# Fitting a nanobody to an SMI1/KNR4 family protein

A helical leucine, flanked by a glutamate and a phenylalanine, marks the binding site on our target, an SMI1/KNR4 family protein from Yersiniaceae. Nearby strands add hydrophobic side chains, and one loop is rich in acidic ones.

Target sequence: MNTENKKLSTLIGKIHTIAKSRLAAGYEDRNGINEHQVTPCHHALTLLGGDDFAESYLPFLRNVNGFDLNGVRLFGYFDDKGDERDLRKQLADLKAFPELFPDAFNDWVLIGETDTDILIFNKKNGSYENRDRIGLDRLNESYDDIVGLLISLMPLIE

Starting nanobody: QVQLVESGGGVVQPGRSLRLSCAASGFTFSTSAEGWYRQAPGKQRELVASILSIADITNYADSVKGRFTISRDNSKNTMYLQMNSLKPEDTAVYYCAKAGGFGEELSLYWGQGTQVTVSS

Folding the sequences together gives this model.
């Protein structure tokens, strides 16, 4: 097991602990994707963001199928095709009506949001990015991998 | 029955404002990407503004940036276009559109249109 997978597992364990502590307040603690979802999810992630994205995001989804804590949301992969928490919703809309989307979305996979920002994977450079929701051309911060992104989000969800 | 109904068009002087509404009904599933298009006489229909299904991210044609604002009230299934500082070149029939479906199924639903005329 490589060092990045150990760091990822530790961070996700903290996310589960936080989510479990808040079940009475209505928050959800999501398990990783089910075994039957792994192969179709891998294909969907590859279509969304290429091999780099699939290799980076699939391990996350195998341990937690996204989350929504304190308004910090990462999207997941669900059996219900119309689920608003599903990564594929953006791709379906973009394929059907590309003119409804800013040009930048051809380079991005929308993976989540906070109250003020969007979270994306940038296909051109393989980075995770936090961008201002209103000024989309304004990059707030960039991360080489999902571990860096999650570390940056932990203070917001704790 | 899926239906989109525009309202709020009219005749106004340059520099004035209008607010268009698009009421949606008959949609079975949650919020989809939505947009406003316009078509002026003798021109092709063009996208004016859009709002995405996730995070309410907006996009604008260059010609309307800073003057028009798209918004959405999901509790009323209604999308809005606030049009400020109107110019004669904004004269057009304005259509709302809403995306539906997944994958290779293409479903773009259209309203009937509302006329906006900007003249002295």
């Amino acid at each position: 097991m490589n060092t990045e997978n150990k760091k990822l597992s530790t961070l996700i364990g903290k996310i589960h602990t936080i989510a479990k502590s808040r079940l009475a307040a209505g928050y959800e603690d999501r398990n990783g994707i089910n075994e039957h979802q792994v192969t179709p999810c891998h294909h969907a992630l590859t279509l969304l963001g290429g091999d780099d994205f699939a290799e980076s995001y699939l391990p996350f989804l195998r341990n937690v199928n996204g989350f929504d804590l304190n308004g910090v949301r990462l999207f997941g992969y669900f059996d219900d095709k119309g689920d608003e928490r599903d990564l594929r919703k953006q791709l379906a809309d973009l394929k059907a009506f590309p003119e409804l989307f800013p040009d930048a979305f051809n380079d991005w996979v929308l993976i989540g949001e906070t109250d003020t920002d969007i979270l994306i994977f940038n296909k051109k450079n393989g980075s995770y990015e936090n961008r201002d929701r209103i000024g989309l051309d304004r990059l707030n911060e960039s991360y080489d991998d999902i571990v860096g992104l999650l570390i940056s989000l932990m203070p917001l969800i704790e | 029955q899926v239906q989109l109904v525009e309202s709020g068009g009219g005749v106004v002087q340059p520099g004035r404002s209008l607010r268009l509404s698009c009421a949606a009904s008959g949609f079975t599933f949650s919020t989809s990407a939505e947009g406003w298009y316009r078509q002026a006489p003798g021109k092709q229909r063009e996208l004016v503004a859009s709002i995405l299904s996730i995070a309410d991210i907006t996009n604008y044609a260059d010609s309307v940036k800073g003057r028009f604002t798209i918004s959405r009230d999901n509790s009323k299934n209604t999308m809005y276009l606030q049009m400020n500082s109107l110019k004669p070149e904004d004269t057009a029939v304005y259509y709302c559109a809403k995306a539906g479906g997944f994958g290779e199924e293409l479903s773009l639903y259209w309203g009937q249109g509302t006329q906006v005329t900007v003249s002295s």

All structures and changes in binding described here come from computation, not from measurement. Residues are numbered sequentially along each chain, without an antibody scheme. Each round mutates the best design so far, called the reference, and is compared with it.

## 1. I54F

What does an aromatic ring do at position 54 of CDR2? I54F is predicted to be tolerated, and the reference stays. Ile54 rests against the target's Phe75, Lys89 and Leu110. Phenylalanine trades Lys89 for Gly112, Glu113 and Ile118 as the pose shifts, with no net benefit.

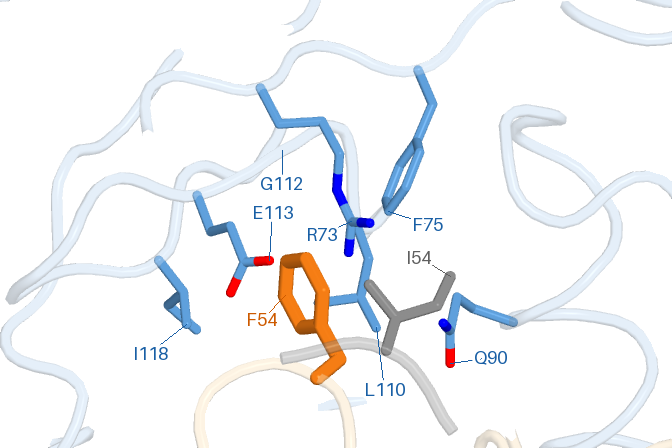
I54F, with the old side chain in gray, the new in orange, and target residues including Phe75, Leu110 and Ile118 in blue. The close-ups each come from a single predicted structure, whose polar contacts are dashed; some don't hold up in repeat predictions, and the text doesn't count them.

## 2. S107R

How does a positive charge fare in CDR3? S107R is predicted to be advantageous and enters the reference. Serine and arginine both merely graze target Phe97, so local contacts do not explain the gain. Elsewhere, binder Ala55 gains a backbone hydrogen bond to target Glu113, while binder Ser53 loses its bond to target Asp93.

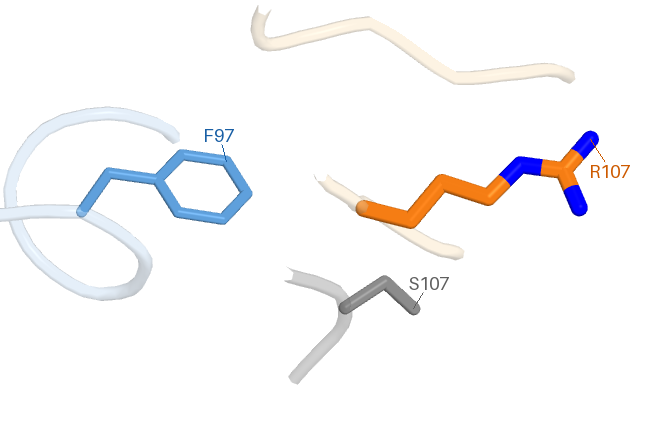
S107R beside target Phe97.

## 3. A99I

What if Ala99 in CDR3 grows? The prediction for A99I is advantageous, so it is carried forward. Alanine meets only the target's Phe97, whereas isoleucine also reaches Asp93, Leu100 and Phe101. The larger, branched side chain probably fills spare room against this mostly hydrophobic patch.

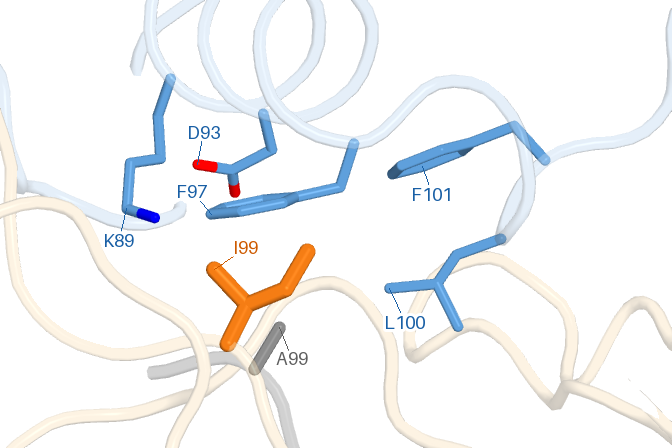
A99I among target Asp93, Phe97, Leu100 and Phe101.

## 4. I54V and I57V

What follows from trimming two CDR2 isoleucines? Together, I54V and I57V are predicted to be advantageous, and both are kept. Position 54 retains the target's Leu110 and Glu113 and exchanges Phe75 for Ile118. Position 57 retains the target's Phe105 and Leu136 and exchanges Ile118 for Arg133.

Binder Asn59 also gains a hydrogen bond to the backbone of target Glu99. Smaller side chains may let the loop settle, though this round cannot separate the two mutations.

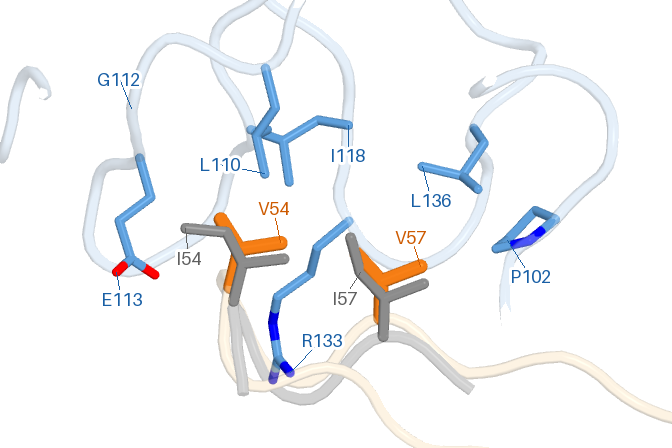
I54V and I57V near target Leu110, Glu113, Ile118, Arg133 and Leu136.

## 5. F102W

Does ring size matter at position 102 of CDR3? F102W is predicted to be tolerated, leaving the reference unchanged. Phe102 touches the target's Gly82. Tryptophan adds Asp83, Glu84, Asp86 and Lys89, with a hydrogen bond to the Asp83 backbone. A wider footprint need not mean stronger predicted binding.

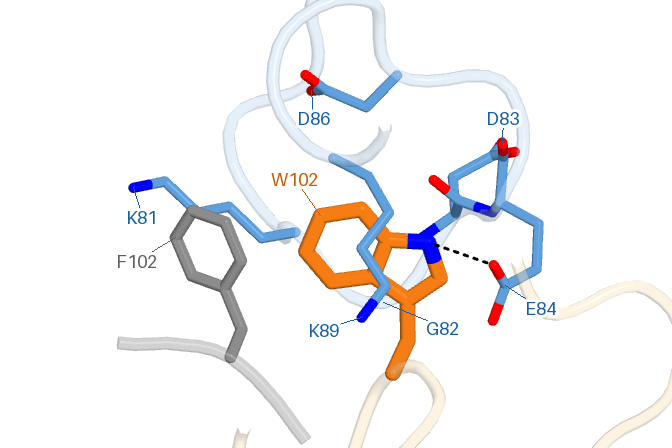
F102W near target Gly82, Asp83 and Glu84, with the old binder laid onto the new pose.

## 6. R107L and L108V

What happens when these CDR3 neighbours become leucine and valine? R107L with L108V is predicted to be severely damaging, and the pair is dropped. Leu107 loses arginine's faint touch on target Phe97, while Val108 keeps its predecessor's contact with that ring.

Farther away, binder Ala33 and Tyr37 lose their packing against target Leu100, and Ala33 also leaves target Phe101. The hydrophobic interface may be loosening, but neither mutation can be blamed alone.

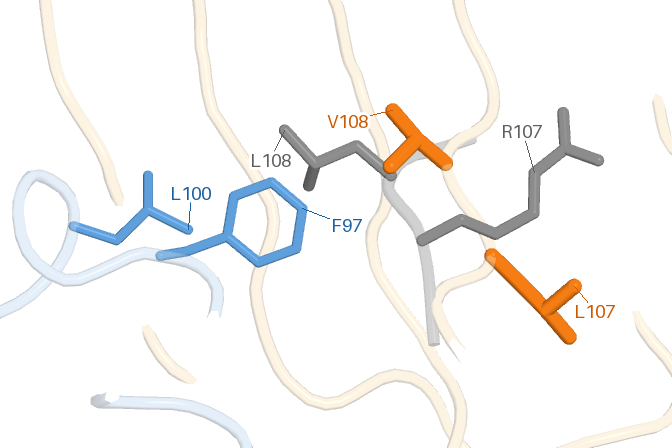
R107L and L108V beside target Phe97 and Leu100.

## 7. V57F

How does CDR2 respond to a ring at position 57? V57F is predicted to be damaging, so valine stays. Val57 lies against the target's Phe105, Arg133 and Leu136; phenylalanine keeps only Leu136 and picks up Pro102. Binder Ala55 loses its backbone hydrogen bonds to target Glu113 and Arg133, although binder Val54 gains one to Arg133. The extra bulk seems to displace the loop.

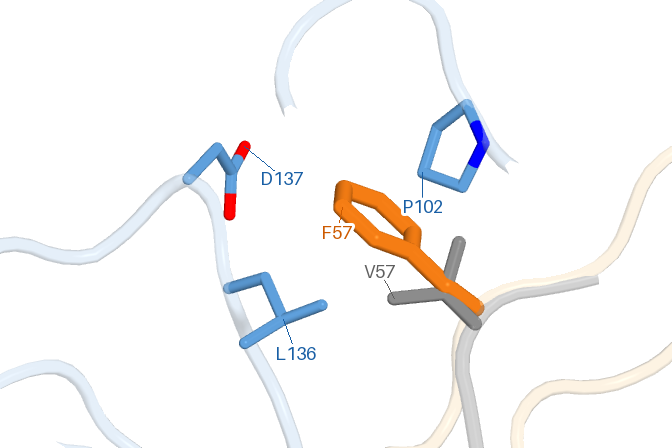
V57F near target Pro102 and Leu136, with the old binder laid onto the new pose.

## 8. S32G

What does removing a CDR1 side chain do? In the prediction, S32G is tolerated, and the reference holds. Ser32 hydrogen-bonds to target Asp93, which glycine scarcely reaches, while binder Thr31 gains contact with target Glu84. The lost bond appears dispensable, perhaps because water can replace it.

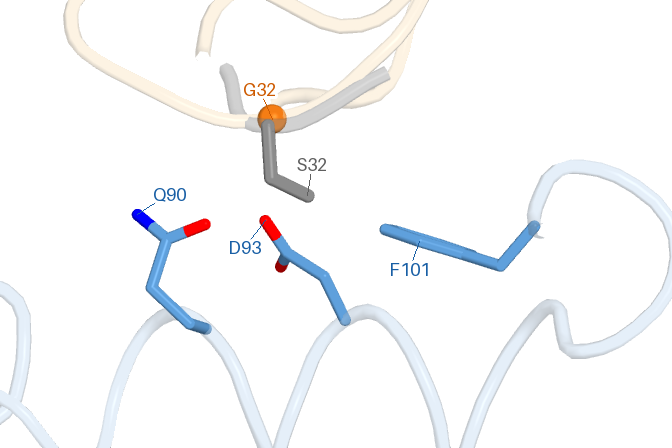
S32G near target Gln90, Asp93 and Phe101.

## 9. V57D and N59T

How do aspartate and threonine fare in CDR2? V57D with N59T is predicted to be highly damaging, and neither is kept. In the reference, Val57 meets target Phe105, Arg133 and Leu136, while Asn59 touches target Pro102 and bonds to the backbone of target Glu99.

The variant cannot be placed reliably, so its contacts are unknown. Burying a charge beside hydrophobic residues is a plausible cost, but N59T may also contribute.

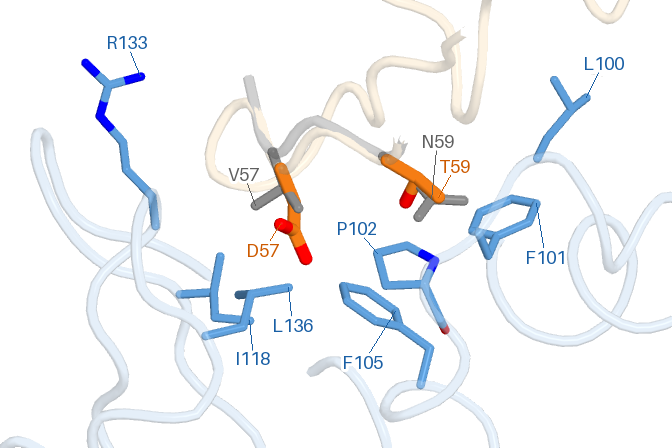
V57D and N59T laid onto the earlier design's pose, near target Pro102, Phe105, Arg133 and Leu136.

## 10. V54I

What if binder position 54 returns to isoleucine? V54I is predicted to be tolerated, and valine remains in the reference. Both side chains meet the target's Glu113 and Ile118, with isoleucine touching Phe75 instead of Leu110. Since this reversal changes little, the gain in round 4 probably comes mainly from I57V.

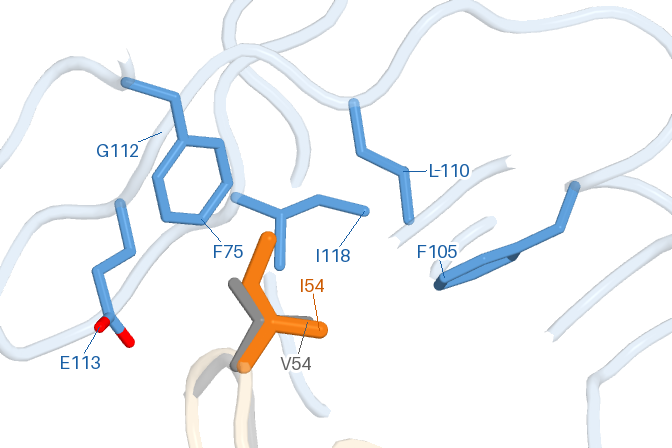
V54I among target Phe75, Leu110, Glu113 and Ile118.

## 11. E34S

What comes of replacing a CDR1 glutamate with serine? E34S, predicted to be advantageous, joins the reference. Both residues only brush target Leu100, so direct contacts offer no explanation.

The effect may be indirect. Binder Phe102 gains a hydrogen bond between its backbone and that of target Gly82, and binder Thr31 reaches target Glu84, while binder Ser32 and Ala33 let go of target Asp93 and Leu100, respectively.

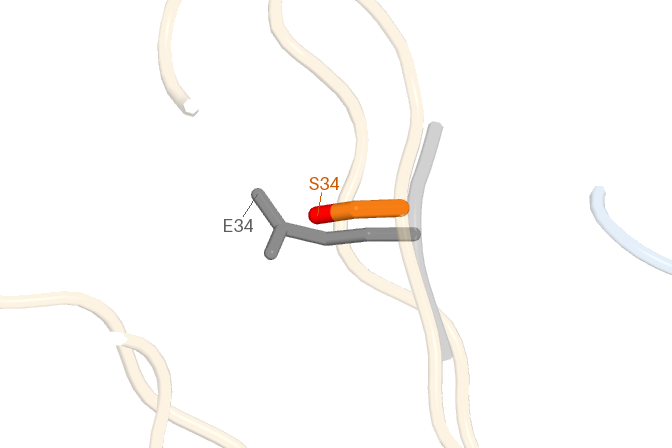
E34S, with no target residue close enough to be drawn.

## 12. L52S

And what about serine at position 52 of CDR2? L52S is predicted to be severely damaging and is discarded. Leu52 nestles against target Phe101 and Phe105, whereas the variant yields no trustworthy arrangement of the complex. A small polar side chain probably cannot cover those rings as leucine does.

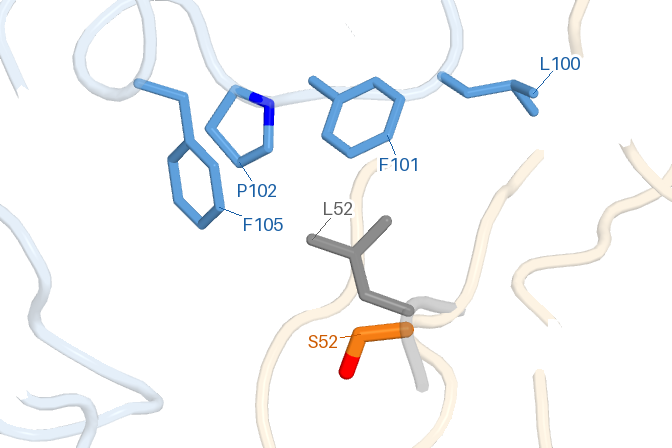
L52S laid onto the earlier design's pose, near target Phe101 and Phe105.

## 13. F102W

How does tryptophan behave now that the binder carries Ser34? F102W is again predicted to be tolerated and is not adopted. Both rings touch the target's Asp80 and Asp83, and the backbone bond to its Gly82 persists. Tryptophan adds a hydrogen bond to Asp80 and packing against Gly82, perhaps offset by the cost of stripping water from this acidic loop.

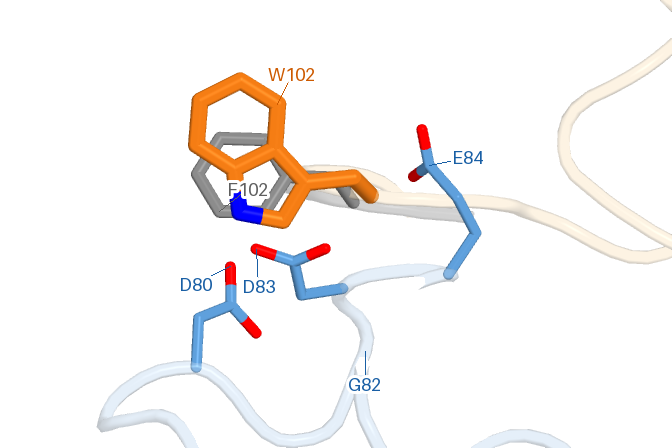
F102W beside target Asp80, Gly82, Asp83 and Glu84.

## 14. T31S and I99T

What do serine in CDR1 and threonine in CDR3 do together? The pairing of T31S and I99T is predicted to be very damaging, so the reference stands. Position 31 swaps contact with target Glu84 for a backbone hydrogen bond to target Lys89. Thr99 keeps the target's Asp93 and Phe97, even bonding to Asp93, but loses Leu100. Reduced hydrophobic coverage would fit round 3, although neither mutation is tested alone.

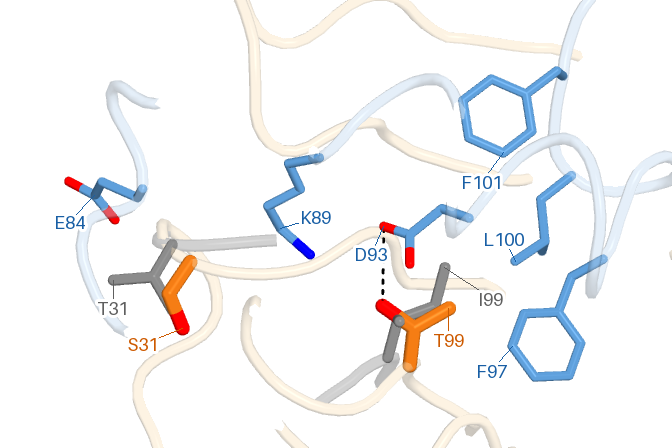
T31S and I99T near target Glu84, Lys89, Asp93, Phe97 and Leu100.

## 15. S50F and G103R

What is the effect of a ring in CDR2 plus an arginine in CDR3? S50F and G103R are jointly predicted to be highly damaging and are set aside. Phe50 still touches target Leu100 but lacks serine's hydrogen bond to its backbone. Arg103 forms a salt bridge with target Asp80, which glycine hardly reaches.

Meanwhile, binder Tyr37 and Leu47 lose packing against target Glu99. The ring may crowd the helix, or arginine may distort CDR3; the salt bridge does not rescue the pair.

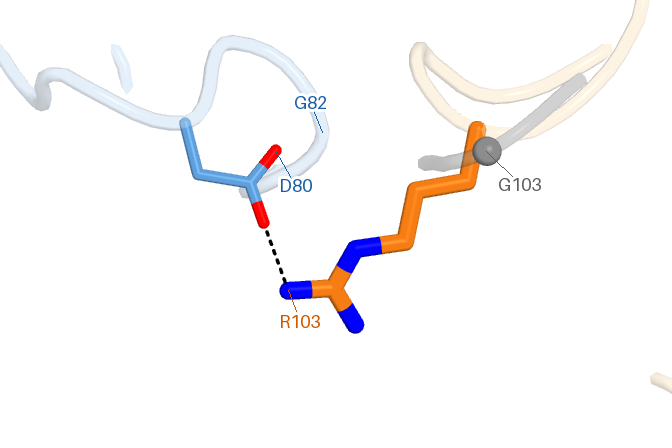
G103R beside target Asp80 and Gly82.

## What this target asks of a binder

The best design is the reference from round 11, carrying E34S, I54V, I57V, A99I and S107R. Its predicted binding is far better than that of the starting nanobody.

Final sequence: QVQLVESGGGVVQPGRSLRLSCAASGFTFSTSASGWYRQAPGKQRELVASILSVADVTNYADSVKGRFTISRDNSKNTMYLQMNSLKPEDTAVYYCAKIGGFGEELRLYWGQGTQVTVSS

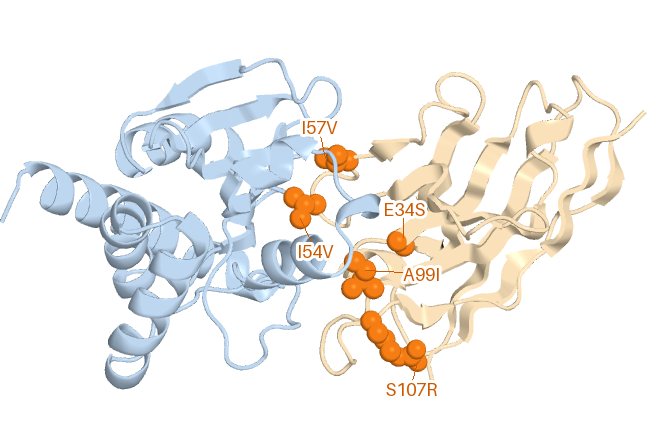
The final complex, with the target in pale blue, the binder in pale orange, and side chains that differ from the start as orange spheres.

The predictions favor well-sized aliphatic side chains on the target's hydrophobic surface: binder Ile99 against Phe97 and Leu100, binder Leu52 against Phe101 and Phe105, and binder Val57 against Phe105 and Leu136. Around them, the nanobody's framework Tyr37 and Leu47 meet target Glu99 and Leu100, while its Ser50 and the Ala55 backbone supply hydrogen bonds. Ser34 and Arg107 are also favored in the binder, despite little direct contact.

There is freedom at binder position 54, which accepts valine, isoleucine or phenylalanine, at 102, which accepts phenylalanine or tryptophan, and at 32, which accepts glycine. The predictions disfavor serine at 52 and phenylalanine at 57, along with the pairs R107L/L108V, V57D/N59T, T31S/I99T and S50F/G103R. Overall, they favor preserving the hydrophobic fit over adding side-chain bonds to the acidic loop.